Nanobody variants against a cation transport ATPase

The target was a cation transport ATPase from Alphaproteobacteria: MSTTENLWRFARQTRIAHHIPGRVRLKLDGQAEGAAAEVRNFIDAASRAAGIRSINVNPLARSCVVEYDPAQIAPSAWQDIVDGTRSPHAERLLQALAGT

The starting nanobody, numbered sequentially like the target, was: QVQLVETGGGLVQPGGSLRLSCTASGFTIDEYFMNWVRQAPGKGLEWLSLIYGVRPVKSYADSVKGRFTISRDNAKNTLYLQMNSLQPDDTAVYFCARLDSSNVFLIFPGLAHWGQGTQVTVSS

Backbone model:
């Protein structure tokens, strides 16, 4: 399974709890215990990705905040990836997370 | 053999500072979520902080945010906790612990390797 497909699987297990352009809070669904490898892979990817400025993890709240450059990552891409919509913006975000 | 050894605990007056160290062997510490956890007398475990990855990613519990700073030295394979503005409520045994699970959102079940702990006592 490709790195991009693993990232799609992770993203579909999250929800957007709060979002303004440049800052998004993702909350992990309570049913995501089977996604352990995907959680670490996403944190790794986000911590290195072009256009992502920072990731702040809250283990007790099961959430993270991603600060990003909206000129490089379209704000709509976040909603698209959590919805499973394979828009051009979502694909570009996933490519940035995969390191391409 | 995974081993974690905490040092740096001791007796300190309120308002004081201490720096805890945790030397790891048998693994490379930046490849895992490394954690500080404490247990006050007669109380349960309290997760305090974590550090992970190359940048790194850091997090803190609300109870210590602004007073405690996690850091590490990868060349020495050593984790640190700088503790400032210590109060009597901070009296506890402090542990470093490695998260073996990839799911940081299930923190306590995933802490499989622990040090022996180091006692911190904050008292007049």
């Amino acid at each position: 399974m490709s790195t991009t497909e693993n990232l799609w699987r992770f993203a579909r297990q999250t929800r957007i709890a709060h979002h303004i352009p440049g800052r998004v809070r993702l909350k992990l669904d309570g049913q995501a215990e089977g996604a352990a490898a995907e959680v670490r892979n996403f944190i790794d990817a986000a911590s290195r990705a072009a256009g992502i400025r920072s990731i702040n993890v809250n283990p007790l709240a099961r959430s993270c905040v991603v600060e990003y450059d909206p000129a490089q990552i379209a704000p709509s891409a976040w909603q698209d990836i959590v919805d499973g919509t394979r828009s051009p913006h979502a694909e570009r975000l996933l490519q940035a997370l995969a390191g391409t | 053999q995974v081993q974690l050894v905490e040092t740096g605990g001791g007796l300190v007056q309120p308002g004081g500072s201490l720096r805890l160290s945790c030397t790891a062997s048998g693994f490379t510490i930046d490849e895992y979520f490394m954690n500080w956890v404490r247990q006050a007398p007669g109380k349960g475990l309290e997760w305090l902080s974590l550090i992970y990855g190359v940048r790194p990613v850091k997090s803190y519990a609300d109870s210590v945010k602004g007073r405690f700073t996690i850091s590490r030295d990868n060349a020495k394979n050593t984790l640190y906790l700088q503790m400032n503005s210590l109060q009597p409520d901070d009296t506890a045994v402090y542990f470093c612990a490695r998260l073996d699970s990839s799911n940081v959102f299930l923190i306590f079940p995933g802490l499989a390797h622990w040090g022996q702990g180091t006692q911190v006592t904050v008292s007049s």

All structures were modelled, and each change's effect on binding was computed rather than measured.

Versus the starting design, the first reference, the variant with R55W and S102I was predicted to be the weaker binder. R55 in CDR2 had hydrogen-bonded to the backbone of target S47, and S102 in CDR3 had rested against target A36 and R40. The variant could not be placed reliably, and neither change could be blamed alone.

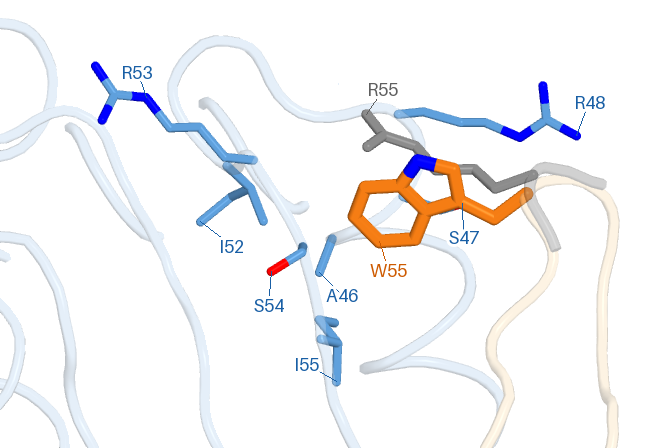
R55W near target S47, R48 and I55, with the old side chain gray, the new one orange and target residues blue. Each close-up shows one of several predicted models, with close polar atoms joined by dashes; the text goes by what most predictions agree on, which may be fewer bonds.

With F33L and Y52T, the binder's predicted hold on the target was far weaker. F33 in CDR1 and Y52 in CDR2 had together covered the target's helical residues R40, I43 and D44, with Y52 hydrogen-bonding to D44. No dependable pose emerged, and the effects of losing the two rings could not be separated.

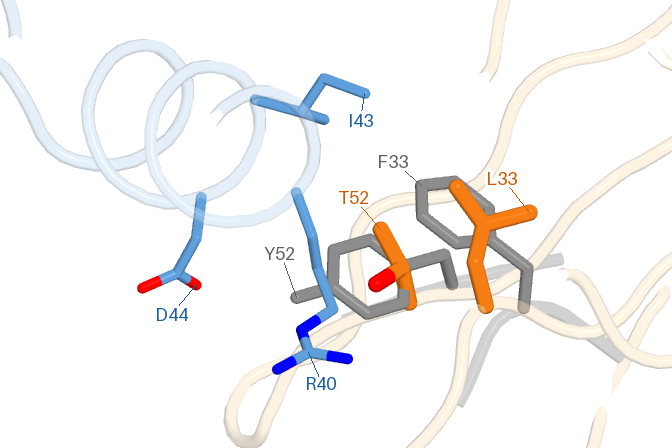
F33L and Y52T beside target R40, I43 and D44.

E31Y was likely a wash for predicted binding, and the reference stayed. Neither side chain at this CDR1 position kept steady contact with the target. Elsewhere, Y52 gained a hydrogen bond to target R40 and L106 met target A32, without evident benefit.

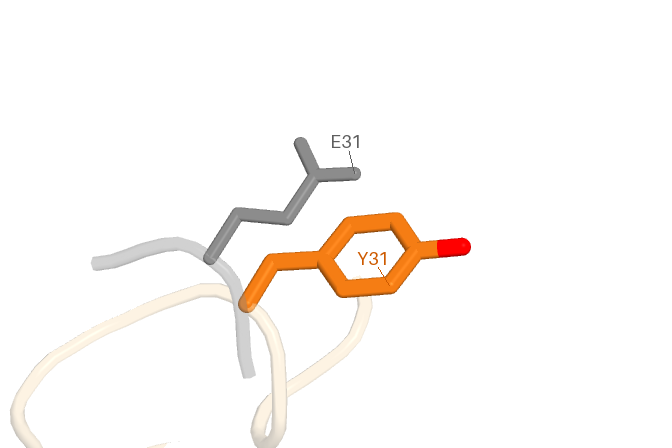
E31Y, with no target residue close enough to draw.

Against the reference, S102G was predicted to be the stronger binder, and it was carried forward. Serine had packed against target A36 and R40, whereas glycine only grazed these and V39. Having no side chain may have eased a tight fit against the helix.

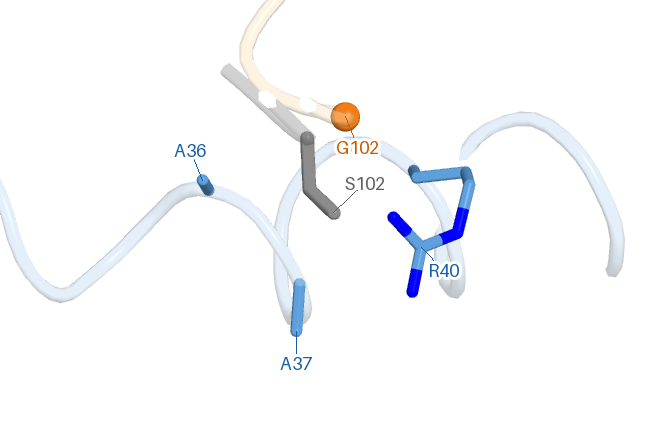
S102G beside target A36, A37 and R40.

In the F105G variant, the modelled hold was far weaker. The CDR3 phenylalanine had nestled among target L28, V39, V57, P59, R62 and S63, and without it the binder found no reliable pose. The ring probably anchored the loop in this largely hydrophobic pocket.

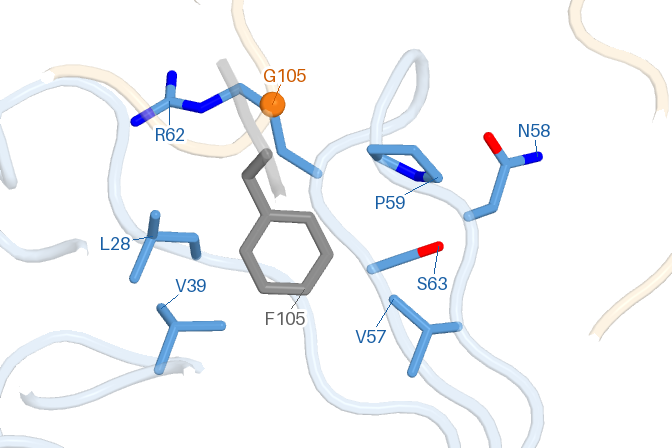
F105G among target L28, V39, V57, P59, R62 and S63.

Y52K was a predicted setback. Lysine formed a salt bridge with target D44, replacing tyrosine's hydrogen bond to that residue and its packing against R40 and D44. Charge pairing apparently could not make up for the ring, even with new CDR3 contacts to target A32 and F10.

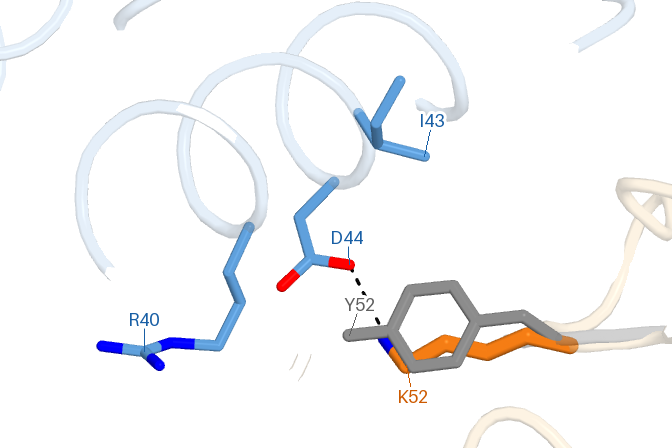
Y52K beside target R40, I43 and D44.

Compared with the reference, N103R was expected to bind far more weakly. N103 in CDR3 had lain against target A36, and the variant's placement was uncertain. A long, charged arginine may have been hard to accommodate beside that helix.

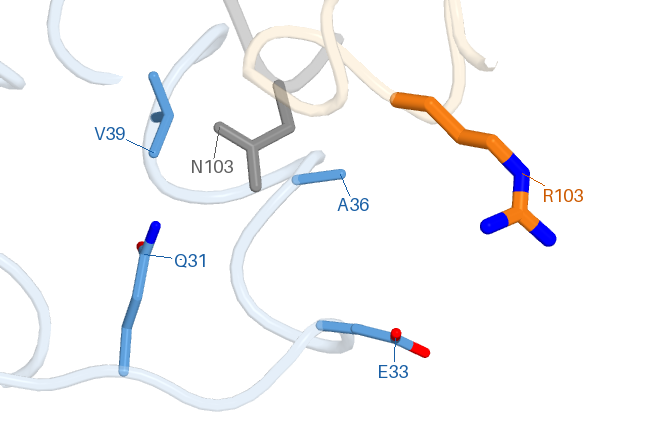
N103R laid onto the earlier design's pose, near target Q31, E33, A36 and V39.

With G102W, the computed hold was far weaker. Glycine had only brushed target A36, V39 and R40, and tryptophan left no trustworthy pose. Crowding was the likely reason, consistent with glycine outdoing serine and with the weaker pair that included S102I.

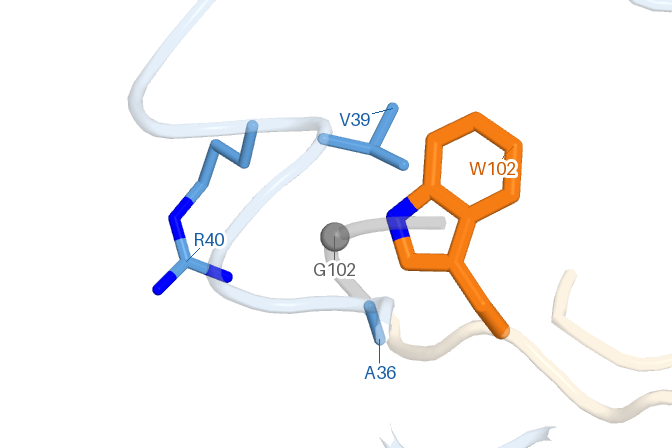
G102W laid onto the earlier design's pose, near target A36, V39 and R40.

V57I was a predicted improvement and joined S102G in the reference. The binder's CDR2 valine had packed against target I55, while isoleucine lightly touched target I43, S47, I55 and V57. Its extra carbon may have filled the space between helix and strand better. Meanwhile, L106 gained contact with target E33, and V104 lost contact with target V57.

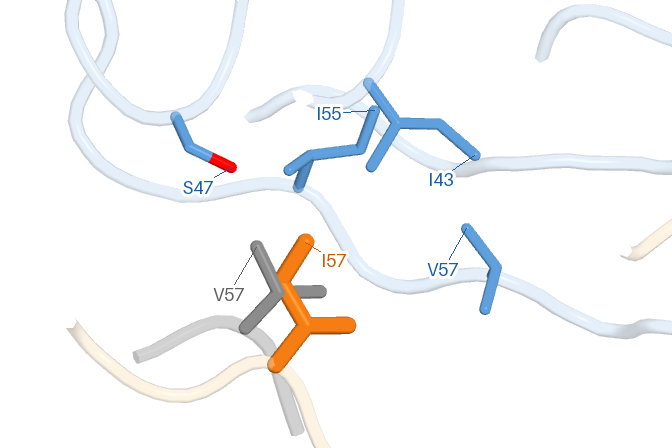
Binder V57I among target I43, S47, I55 and V57.

Versus this reference, P109G was predicted to be the weaker binder. Neither residue steadily touched the target, so contacts did not explain the result. Proline restricts the backbone and may have helped CDR3 keep its shape.

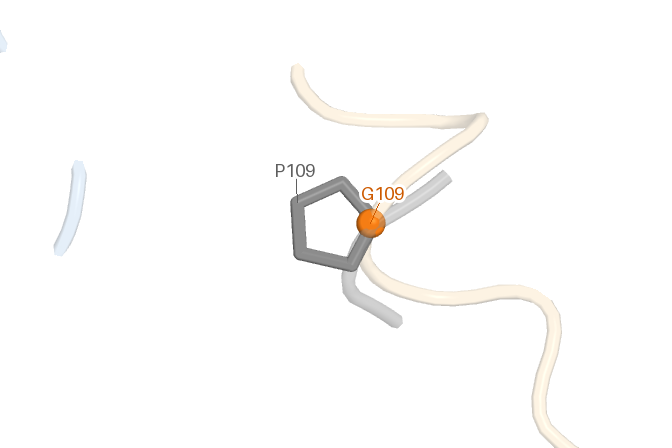
P109G, with no target residue near enough to show.

In the S59I variant, the expected hold was far weaker. S59 in CDR2 had sat against target V57 and hydrogen-bonded to its backbone, and the variant could not be positioned with confidence. Isoleucine has no hydroxyl for that bond and may also have crowded the strand.

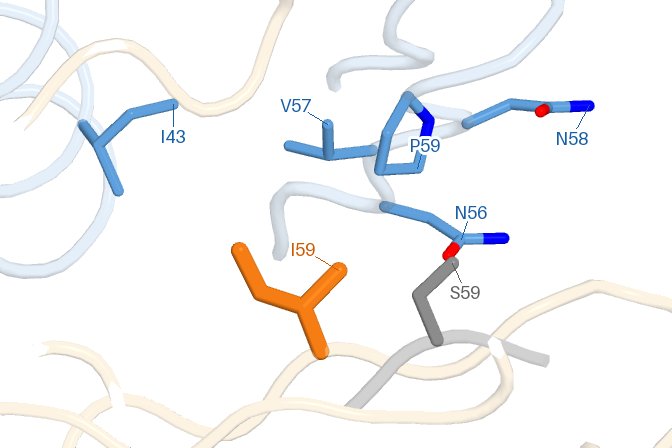
S59I near target N56, V57, N58 and P59.

R55K with I107L was a likely improvement in modelled binding, and both changes were kept. K55 retained the hydrogen bond to the backbone of target S47, and L107 in CDR3 lay against target P59 as isoleucine had. These unchanged contacts did not explain the gain, and neither change could be credited alone.

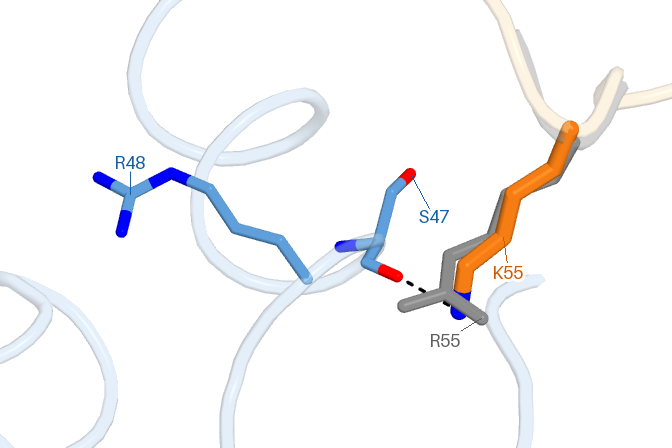
R55K beside target S47 and R48.

Against the updated reference, L50G was predicted to bind far more weakly. L50 in CDR2 had covered target V57 and P59. Glycine made no lasting contact, and F33 also lost touch with target I43, suggesting that the leucine both filled space and supported neighbouring packing.

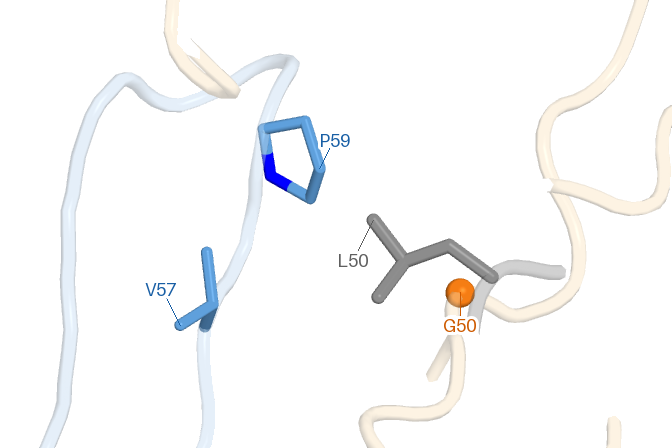
L50G beside target V57 and P59.

With K55R and L107G, the modelled hold was far weaker. R55 only skimmed target S47 and R48, without the backbone hydrogen bond, and G107 gave up target P59 for a faint touch on L60. New contacts from I57 to target S47 and from F108 to target L60 did not compensate. Uncovering P59 was a plausible cost, but the two changes were not tested separately.

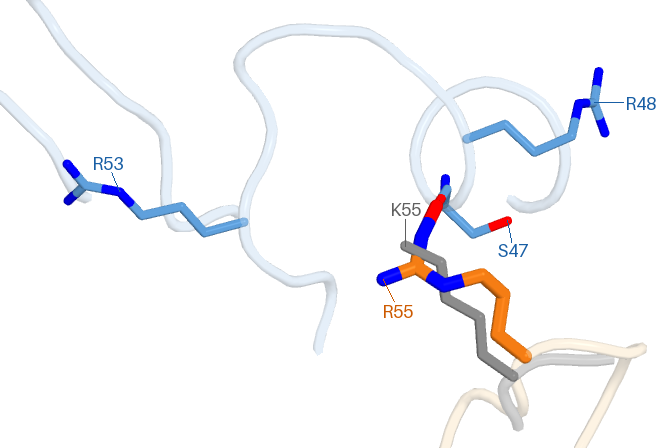
K55R near target S47, R48 and R53.

V104L was computed to be a large setback. Leucine kept this CDR3 position's contact with target P59 and added target V57, while I57 reached target I43 and S59 hydrogen-bonded to target N56. These added contacts did not account for the loss, although the longer side chain may have strained the fit.

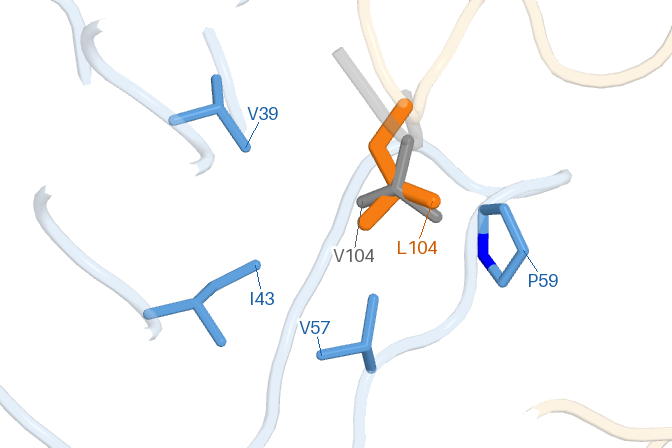
V104L among target V39, I43, V57 and P59.

Relative to the reference, Y52I was predicted to be a far weaker binder. Tyrosine had spanned target R40, I43 and D44 and hydrogen-bonded to D44, whereas isoleucine touched only R40. Extra packing by F33 and I57 did not make up for it. Together with the milder loss for lysine, this suggested that both the ring and a polar link to D44 mattered.

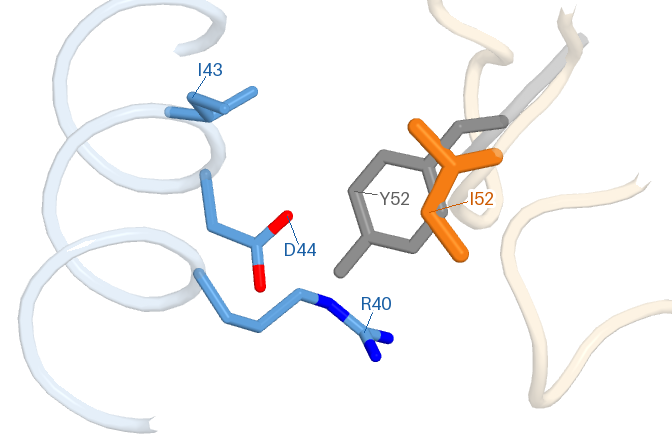
Y52I beside target R40, I43 and D44.

With S59Y and L107F, the predicted hold was far weaker. S59 had bonded to the backbone of target V57, and L107 had rested on target P59. No reliable pose remained. Either ring might have been too bulky, and the pair did not show which.

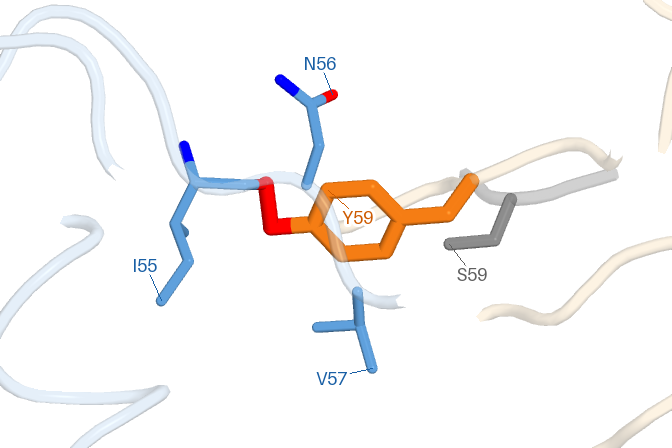
S59Y near target I55, N56 and V57.

The best design carried R55K, V57I, S102G and I107L, had a confidently modelled interface, and was predicted to bind far better than the start: QVQLVETGGGLVQPGGSLRLSCTASGFTIDEYFMNWVRQAPGKGLEWLSLIYGVKPIKSYADSVKGRFTISRDNAKNTLYLQMNSLQPDDTAVYFCARLDSGNVFLLFPGLAHWGQGTQVTVSS

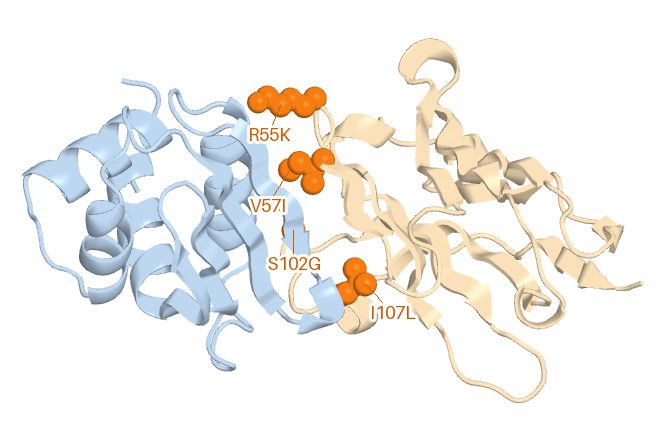
The final complex, with the target pale blue, the binder pale orange and side chains that differ from the start as orange spheres.

The predictions favored a binder that covered the target's hydrophobic surface with closely sized side chains. An aromatic F105 sat among target L28, V39 and V57, while L50, V104, L107 and framework W47 surrounded target P59. F33 covered target I43, and isoleucine was preferred to valine at binder position 57, beside target I55. The favored polar contacts were tyrosine at 52 to target D44, a small serine at 59 to the backbone of target V57, and lysine at 55, favored together with L107, to the backbone of target S47.

Beside the helix at target A36, the models preferred glycine at binder position 102 and asparagine over arginine at 103. They argued against larger side chains at 59 and 102 to 104, against replacing Y52 even for a salt bridge, and against glycine at 50, 105, 109 and possibly 107.